Designing an antibody Fv against a YokE-like PH domain

The surface covered by this binder is a largely hydrophobic face of beta strands, with a helix on one side and loops along its edge. It belongs to a YokE-like PH domain-containing protein from an Acidobacteriota bacterium. Every structure and outcome here is a prediction, and none has been checked by experiment.

Target sequence: MKAKALLGEFREAEFIGQVAGLRSTYYILRTDKHFILITQSGPLAGNFNLVTRRAVESVQRRFGGKKGLTSAEILKRSSAVKERFDVLRILYVLEAMKQATKRIAKPPARGFVFDLKKRR

Starting Fv: VH: QVQLQQSGAELVKPGASVKISCKASGYTFTKYYINWVKQRPGKGLEWIGQINPEDGETNYNGKFKGKATLTADKSSSTAYMQFSSLTSEDSAVYFCARNYERGVSVFGYWGQGTTLTVSS VL: DIQMTQTTSSLSASLGDRVSISCRASQDIIFFLNWYQQKPDGTVKLLIHYALILQSGVPSRFSGSGFGTDYSLTITNLEQEDIATYFCQQSRGGRLTFGAGTKLEIK

Co-folded model of the target and the binder:
């Protein structure tokens, strides 16, 4: 992580919402070029992850209005996102912006299924 | 409504032991860590340690290892901190505090404090 | 250990003022900084977590900012009930540490 290069950008971060993951809460900040997802995997450890605003826009553009999506499906169908965890983070960002909703997958499937709102 | 009710003020002599209680209500006791914090008059706050009430696992500030012992009783929803070999440096107000969320070191709820005076 | 420094130990301001309380960490704590209010009667409550996120029930005239090593708590439109001592606390690393506190007085 090149945190020093991002210092000015991160000082202008704005909290936009929180979403429930399967095991923890994610707190989502917005900056000029990124979304920041803050979570804590243990009582004495904290972490954050980034997705670019461009990647979030790309997923919204391509998949907006579609229902019943999984992160695995979006990963397979998107060249802009390389890892399944990055897709899930983008979907959490969209949920925080109220541009997606999620539900627990029906057994035997596991994880979340997302419905994306159509872009205006 | 989350509440942490601490036991009353203690006046003890040097060399004695004391056990301070923190009774929790309004939530599932085993789901959240309990932390203990020391505040001397005119001084800041010092973290003593934390306990996971589910399994009794503890993490201590090294300054308090061997001085403080943290325990929890699931059946009474009560956390305890016991000090041994008290000196005048142990005179302080002691707080218990619950983590805001499991796996997050943010003290969301605080007890009212217990004043401990060690006087010859 | 990560040292937390609140350089200003005491601050006086008038009702309706805007005040800022500073907190500095000895190493990068990213966003893992929390703010607490201790009222004169000794009661403590969480105001802000993750540097920026206002706790439910806290008035919107409180806000937090910062990243890395430098953080601030800002109170606008200062009210009498804001007389308190304010502590920052880092939660990035194993030994949780607090600043020494900043006492806010009205006058």

Numbering runs sequentially along each chain. Binder residues carry the prefix VH or VL, and all others belong to the target. Each mutant is built on the reference, the best design so far, and compared with it.

Initially, VL Phe31 rests among Phe10, Ala13, Leu29, Ile36 and Ile38. VL Tyr50 lies against Tyr27 and Ile38 and hydrogen-bonds to Gln40, while VH Glu101 hydrogen-bonds to Thr25 and Tyr27.

Changing VL Gly93 to Ala leaves the modelled interface about level. This CDR-L3 position only grazes Leu44, with or without the methyl group. The hydrogen bond from VL Tyr50 to Gln40 disappears at no evident cost. The starting design remains the reference.

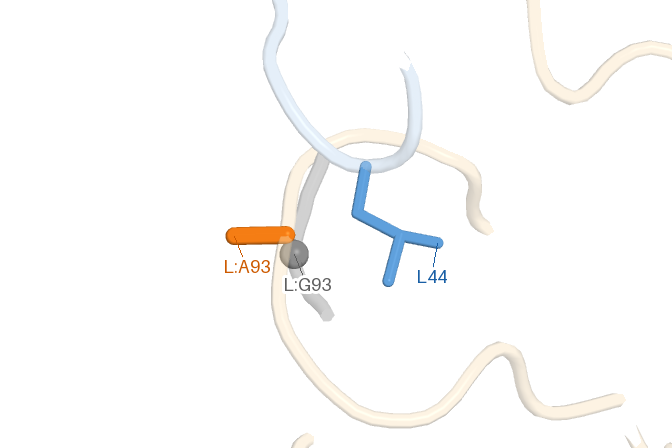
VL Gly93 to Ala beside Leu44, with the old side chain gray, the new one orange and target residues blue. Throughout, dashed lines are the polar contacts of just the one model drawn; the discussion ignores those that don't recur across predictions.

With VL Ile30 to Phe and VL Leu52 to Lys, the modelled interface improves. In CDR-L1, the new ring takes over the isoleucine's contact with Phe48, which VL Phe31 and VL Phe67 now also reach. In CDR-L2, leucine lay against Ala13 and Leu29; lysine keeps the Ala13 contact and hydrogen-bonds to the Arg11 backbone. Aromatic packing and a flexible donor beside the helix could each help, but their shares cannot be separated. Both substitutions enter the reference.

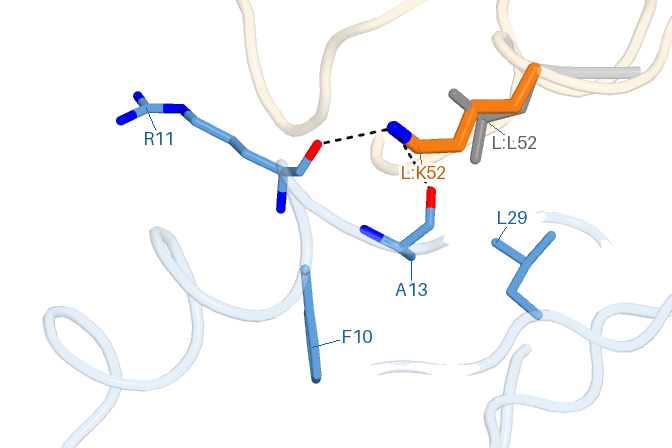
VL Leu52 to Lys with Phe10, Arg11, Ala13 and Leu29.

VL Gly93 to Asn ties with the reference by the score. The amide brushes Pro43 as well as Leu44, and elsewhere VH Arg102 finds the Arg23 backbone. Like alanine, asparagine seems too peripheral here to matter, and glycine stays.

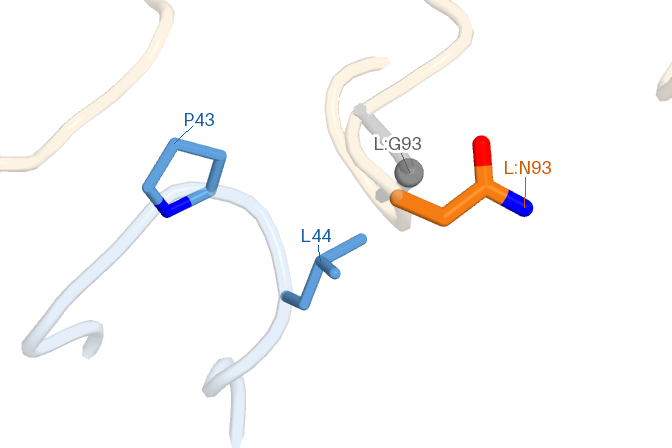
VL Gly93 to Asn near Pro43 and Leu44.

The mutant combining VL Phe32 to Tyr with VL Tyr50 to Met underperforms in silico. VL Phe32 touched Ile38, Gln40, Gly46 and Asn47; tyrosine loses Gln40 but hydrogen-bonds to the backbones of Thr39 and Asn47. In CDR-L2, methionine holds Ile38 but gives up Tyr27. The lost ring-to-ring contact may outweigh the new bonds, although either substitution could be responsible. Neither is kept.

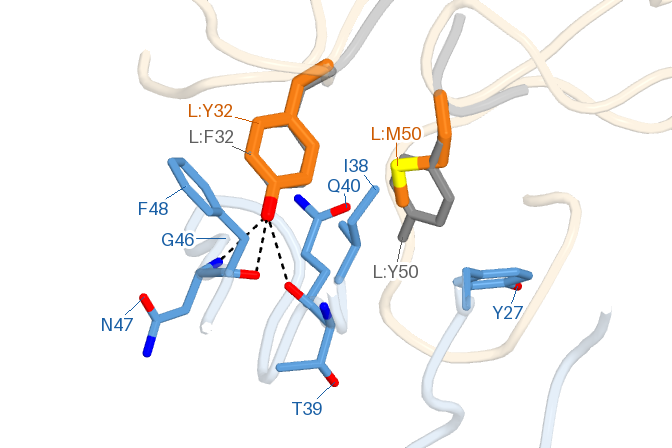
VL Phe32 to Tyr and VL Tyr50 to Met with Tyr27, Ile38, Thr39, Gln40 and Asn47.

Pairing VH Gly103 to Ile with VL Tyr50 to Gly is inferior by the score. In CDR-H3, the glycine only skimmed Ser41, Gly42 and Pro43, whereas isoleucine settles against Tyr27 and Gln40. Without its side chain, however, VL position 50 loses both Tyr27 and Ile38. The new packing probably cannot make up for the missing ring, and the reference stands.

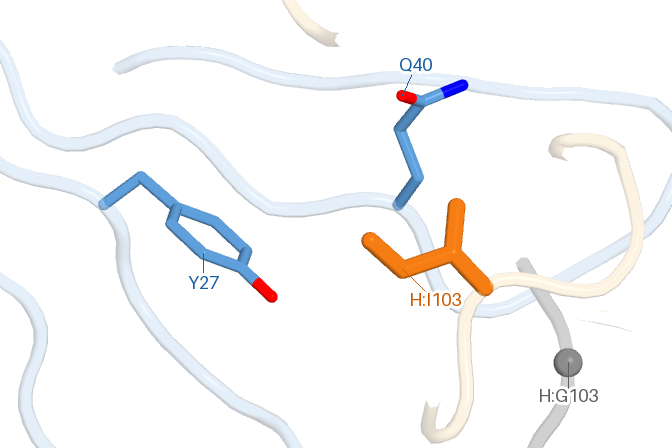
VH Gly103 to Ile with Tyr27 and Gln40, the old binder overlaid on the new pose.

VL Phe31 to Tyr performs about as well as the reference in silico. The ring keeps its place among Phe10, Leu29, Ile36, Ile38 and Phe48, and tyrosine adds a hydrogen bond to the Phe10 backbone. Burying a hydroxyl costs it contact with water, which may cancel the benefit of the bond. Phenylalanine is retained.

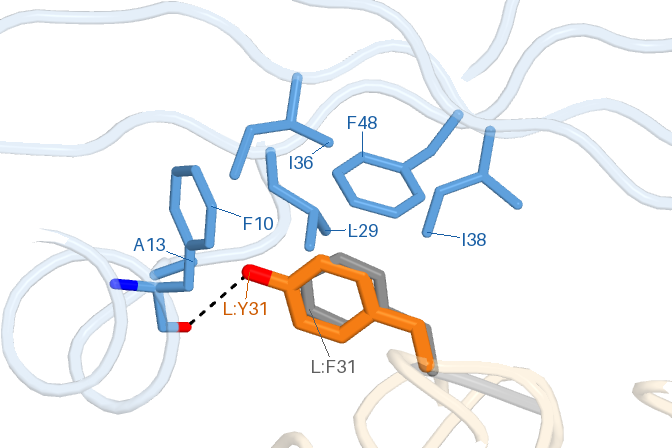
VL Phe31 to Tyr among Phe10, Leu29, Ile36, Ile38 and Phe48.

VH Gly103 to Asp together with VH Ser105 to Thr outperforms the reference in silico. Both CDR-H3 positions previously made only glancing contact. Aspartate now lies against Tyr27 and Gln40 and hydrogen-bonds to Tyr27, a role VH Glu101 gives up as it bonds to Gln18. Threonine hydrogen-bonds to Gln40 and touches Leu44, suiting a spot that is both polar and greasy. VH Tyr100 also reaches Tyr27, and VH Asn59 reaches Leu44. The loop appears better seated as a whole, and the pair is carried forward.

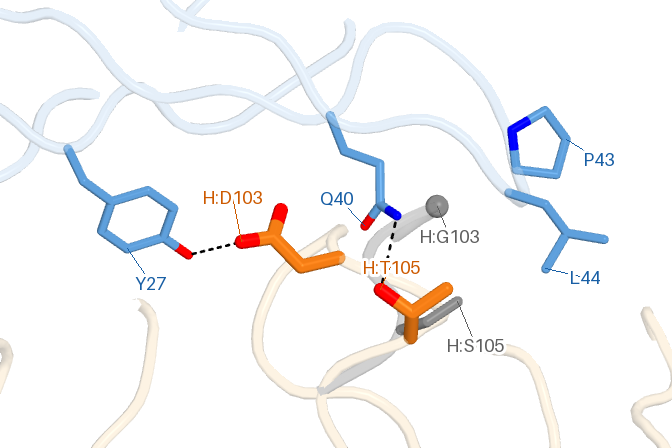
VH Gly103 to Asp and VH Ser105 to Thr with Tyr27, Gln40, Pro43 and Leu44, the old binder overlaid on the new pose.

When VL Tyr50 to Asp accompanies VL Ser91 to Asp, the modelled interface deteriorates sharply. The tyrosine covered Tyr27 and Ile38, while the serine had no stable contact. The mutant cannot be placed reliably, so its contacts are unknown. A short, charged side chain is plausibly a poor match for that hydrophobic patch, though the other aspartate may contribute. Both are discarded.

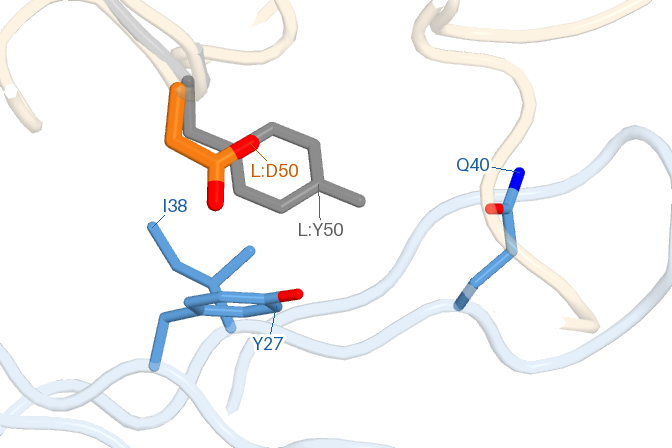
VL Tyr50 to Asp with Tyr27, Ile38 and Gln40, the mutant overlaid on the earlier pose.

VL Ser91 to Val, on its own, is superior by the score. Neither residue at this CDR-L3 position touches the target consistently, so the contacts do not explain the gain. Valine might support the neighbouring loops from within the Fv, but that is conjecture. It joins the reference.

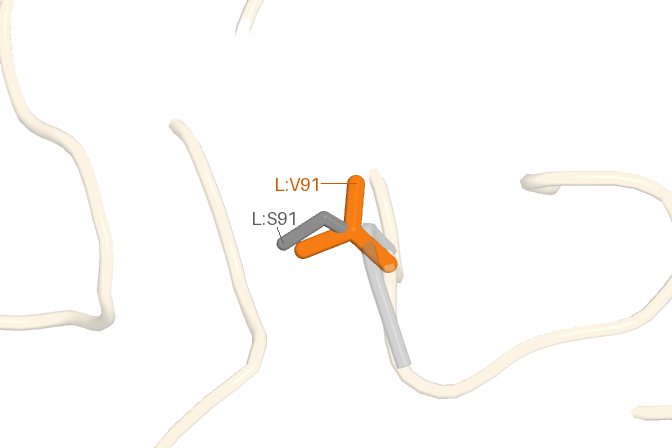
VL Ser91 to Val, with no target residue near enough to draw.

The modelled interface deteriorates with VH Thr105 to Ser and VH Val106 to Ile. Serine rests on Pro43, losing the threonine's bond to Gln40 and its contact with Leu44. VH position 106 has no lasting contact either way. VH Tyr100 and VH Asp103 both leave Tyr27, although VH Glu101 bonds to it again, which suggests that CDR-H3 has shifted. The reference is unchanged.

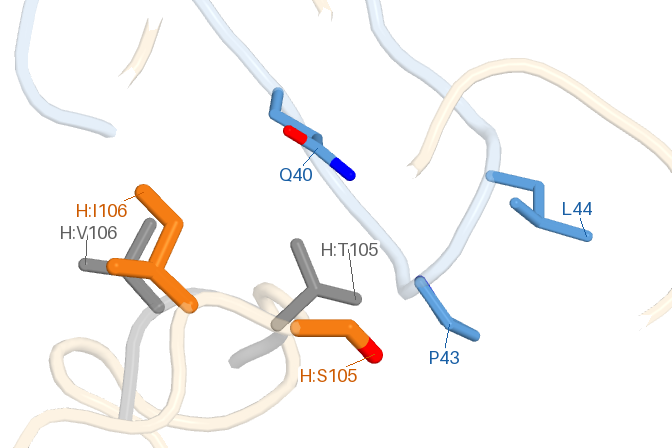
VH Thr105 to Ser and VH Val106 to Ile near Gln40, Pro43 and Leu44.

Combining VH Thr105 to Ser with VL Phe31 to Leu gives a mutant that underperforms in silico. This time serine keeps hydrogen bonding to Gln40, but it again misses Leu44. Leucine reaches Ile36 and Ile38 and loses Phe10, Leu29 and Phe48, so it seems too small to span the patch. Either loss could matter, and neither substitution is adopted.

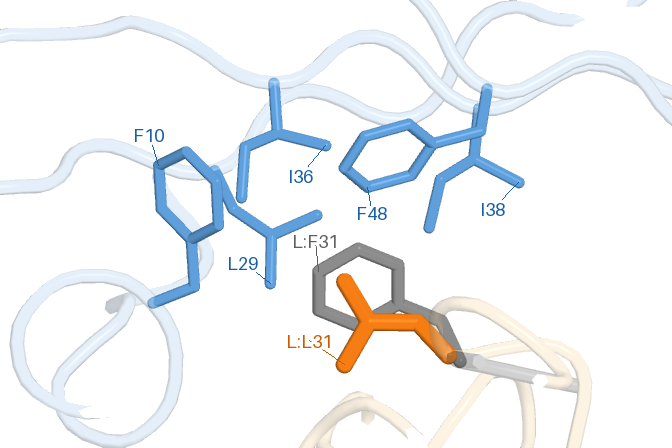
VL Phe31 to Leu with Phe10, Leu29, Ile36, Ile38 and Phe48.

VH Asp103 to Gly with VL Arg92 to Lys is far inferior by the score. Glycine gives up the bond and packing with Tyr27 and merely grazes Gln40. VH Tyr100 also loses Tyr27, and VH Arg102 loses Arg23. In CDR-L3, lysine skims Leu44 and Gly46 just as arginine did. The contacts point toward the missing aspartate, without isolating it, and the reference holds.

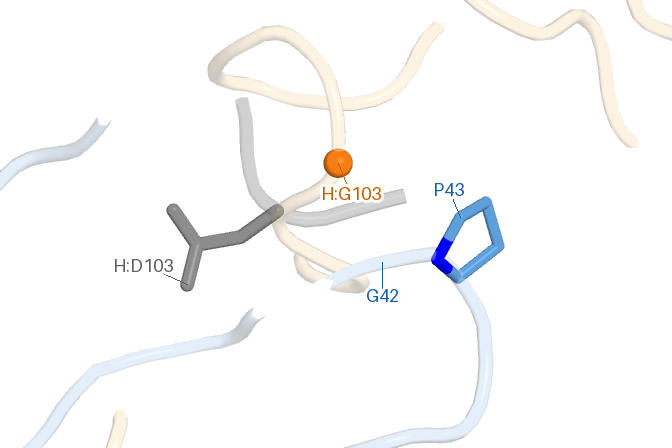
VH Asp103 to Gly near Gly42 and Pro43, the old binder overlaid on the new pose.

VH Tyr100 to Ile makes the modelled interface deteriorate. This CDR-H3 tyrosine hydrogen-bonded to Gln18 and leaned on Tyr27; isoleucine keeps no stable contact. VH Glu101 also releases Gln18, and VH Arg102 releases Arg23. New bonds elsewhere, to Gln40 and the Gly46 backbone, do not compensate. The position apparently needs the reach or polarity of tyrosine, which stays.

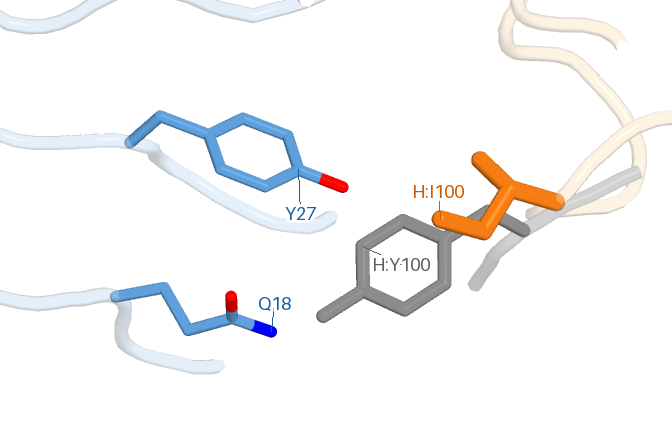
VH Tyr100 to Ile with Gln18 and Tyr27.

The mutant with VH Asp103 to Tyr and VL Leu96 to Tyr underperforms in silico. The VH tyrosine abandons Tyr27 for Gln40, Ser41 and Gly42. In CDR-L3, where leucine only brushed Leu44, tyrosine presses against it and bonds to the Pro43 backbone. Meanwhile, VH Tyr100, VH Glu101 and VH Arg102 lose contacts with Tyr27, Gln18 and Arg23, respectively. Gains near Pro43 seem not to repay those losses, and both substitutions are dropped.

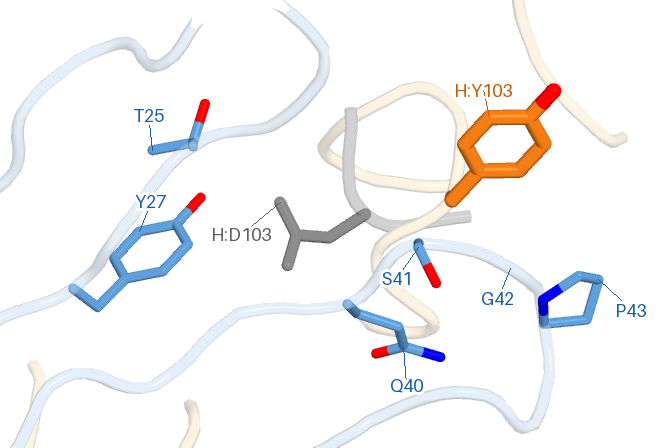
VH Asp103 to Tyr with Tyr27, Gln40, Ser41 and Gly42.

With VH Asn59 to Tyr and VL Lys52 to Phe, the modelled interface deteriorates severely. The CDR-H2 position trades Leu44 for Pro43. Phenylalanine lies against Arg11, Glu12, Ala13 and Leu29, but cannot supply the lysine's hydrogen bond to the Arg11 backbone, which VL Gly66 now bonds to instead. A rigid ring may suit this charged helix poorly, though the contacts do not fully explain so large a drop. Neither substitution is kept.

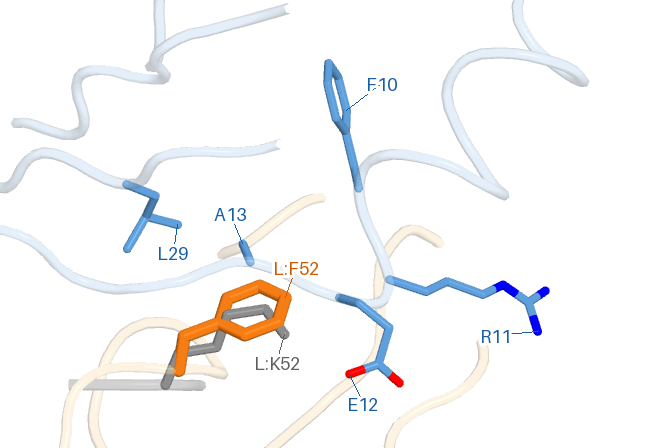
VL Lys52 to Phe with Arg11, Glu12, Ala13 and Leu29.

The best design overall carries VH Gly103 to Asp, VH Ser105 to Thr, VL Ile30 to Phe, VL Leu52 to Lys and VL Ser91 to Val. It is far superior to the start by the score, and its interface is confidently predicted.

Final Fv: VH: QVQLQQSGAELVKPGASVKISCKASGYTFTKYYINWVKQRPGKGLEWIGQINPEDGETNYNGKFKGKATLTADKSSSTAYMQFSSLTSEDSAVYFCARNYERDVTVFGYWGQGTTLTVSS VL: DIQMTQTTSSLSASLGDRVSISCRASQDIFFFLNWYQQKPDGTVKLLIHYAKILQSGVPSRFSGSGFGTDYSLTITNLEQEDIATYFCQQVRGGRLTFGAGTKLEIK

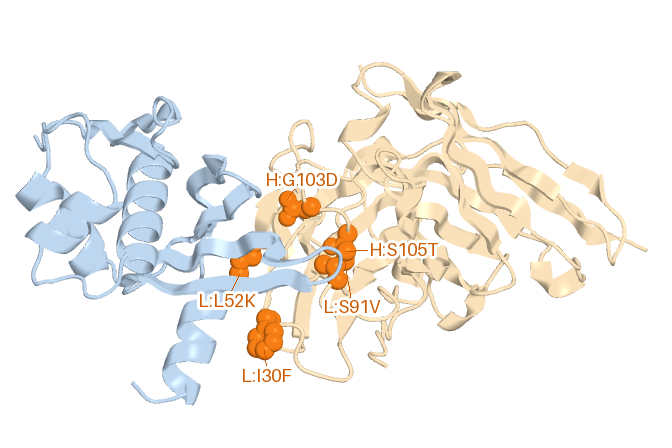
The final complex, with the target pale blue, the binder pale orange and the side chains that differ from the start as orange spheres.

For this target, the predictions favor aromatic VL side chains over the hydrophobic face: phenylalanine at VL 30 and VL 32 around Phe48, phenylalanine or tyrosine at VL 31 across Phe10, Leu29, Ile36 and Ile38, and tyrosine at VL 50 over Tyr27 and Ile38. Around that face they favor side chains that both pack and hydrogen-bond, with VH Tyr100 and VH Asp103 at Tyr27, VH Thr105 at Gln40 and Leu44, and VL Lys52 at the helix. Valine is preferred to serine at VL 91, while VL 93 appears indifferent to the residues tried.

Although several of these preferences rest on paired substitutions, the predictions argue against removing the rings at VL 31, VL 50 or VH 100, and against drawing CDR-H3 away from Tyr27, Gln18 and Arg23. Extra hydrogen bonds are not expected to help when they come at the price of those contacts.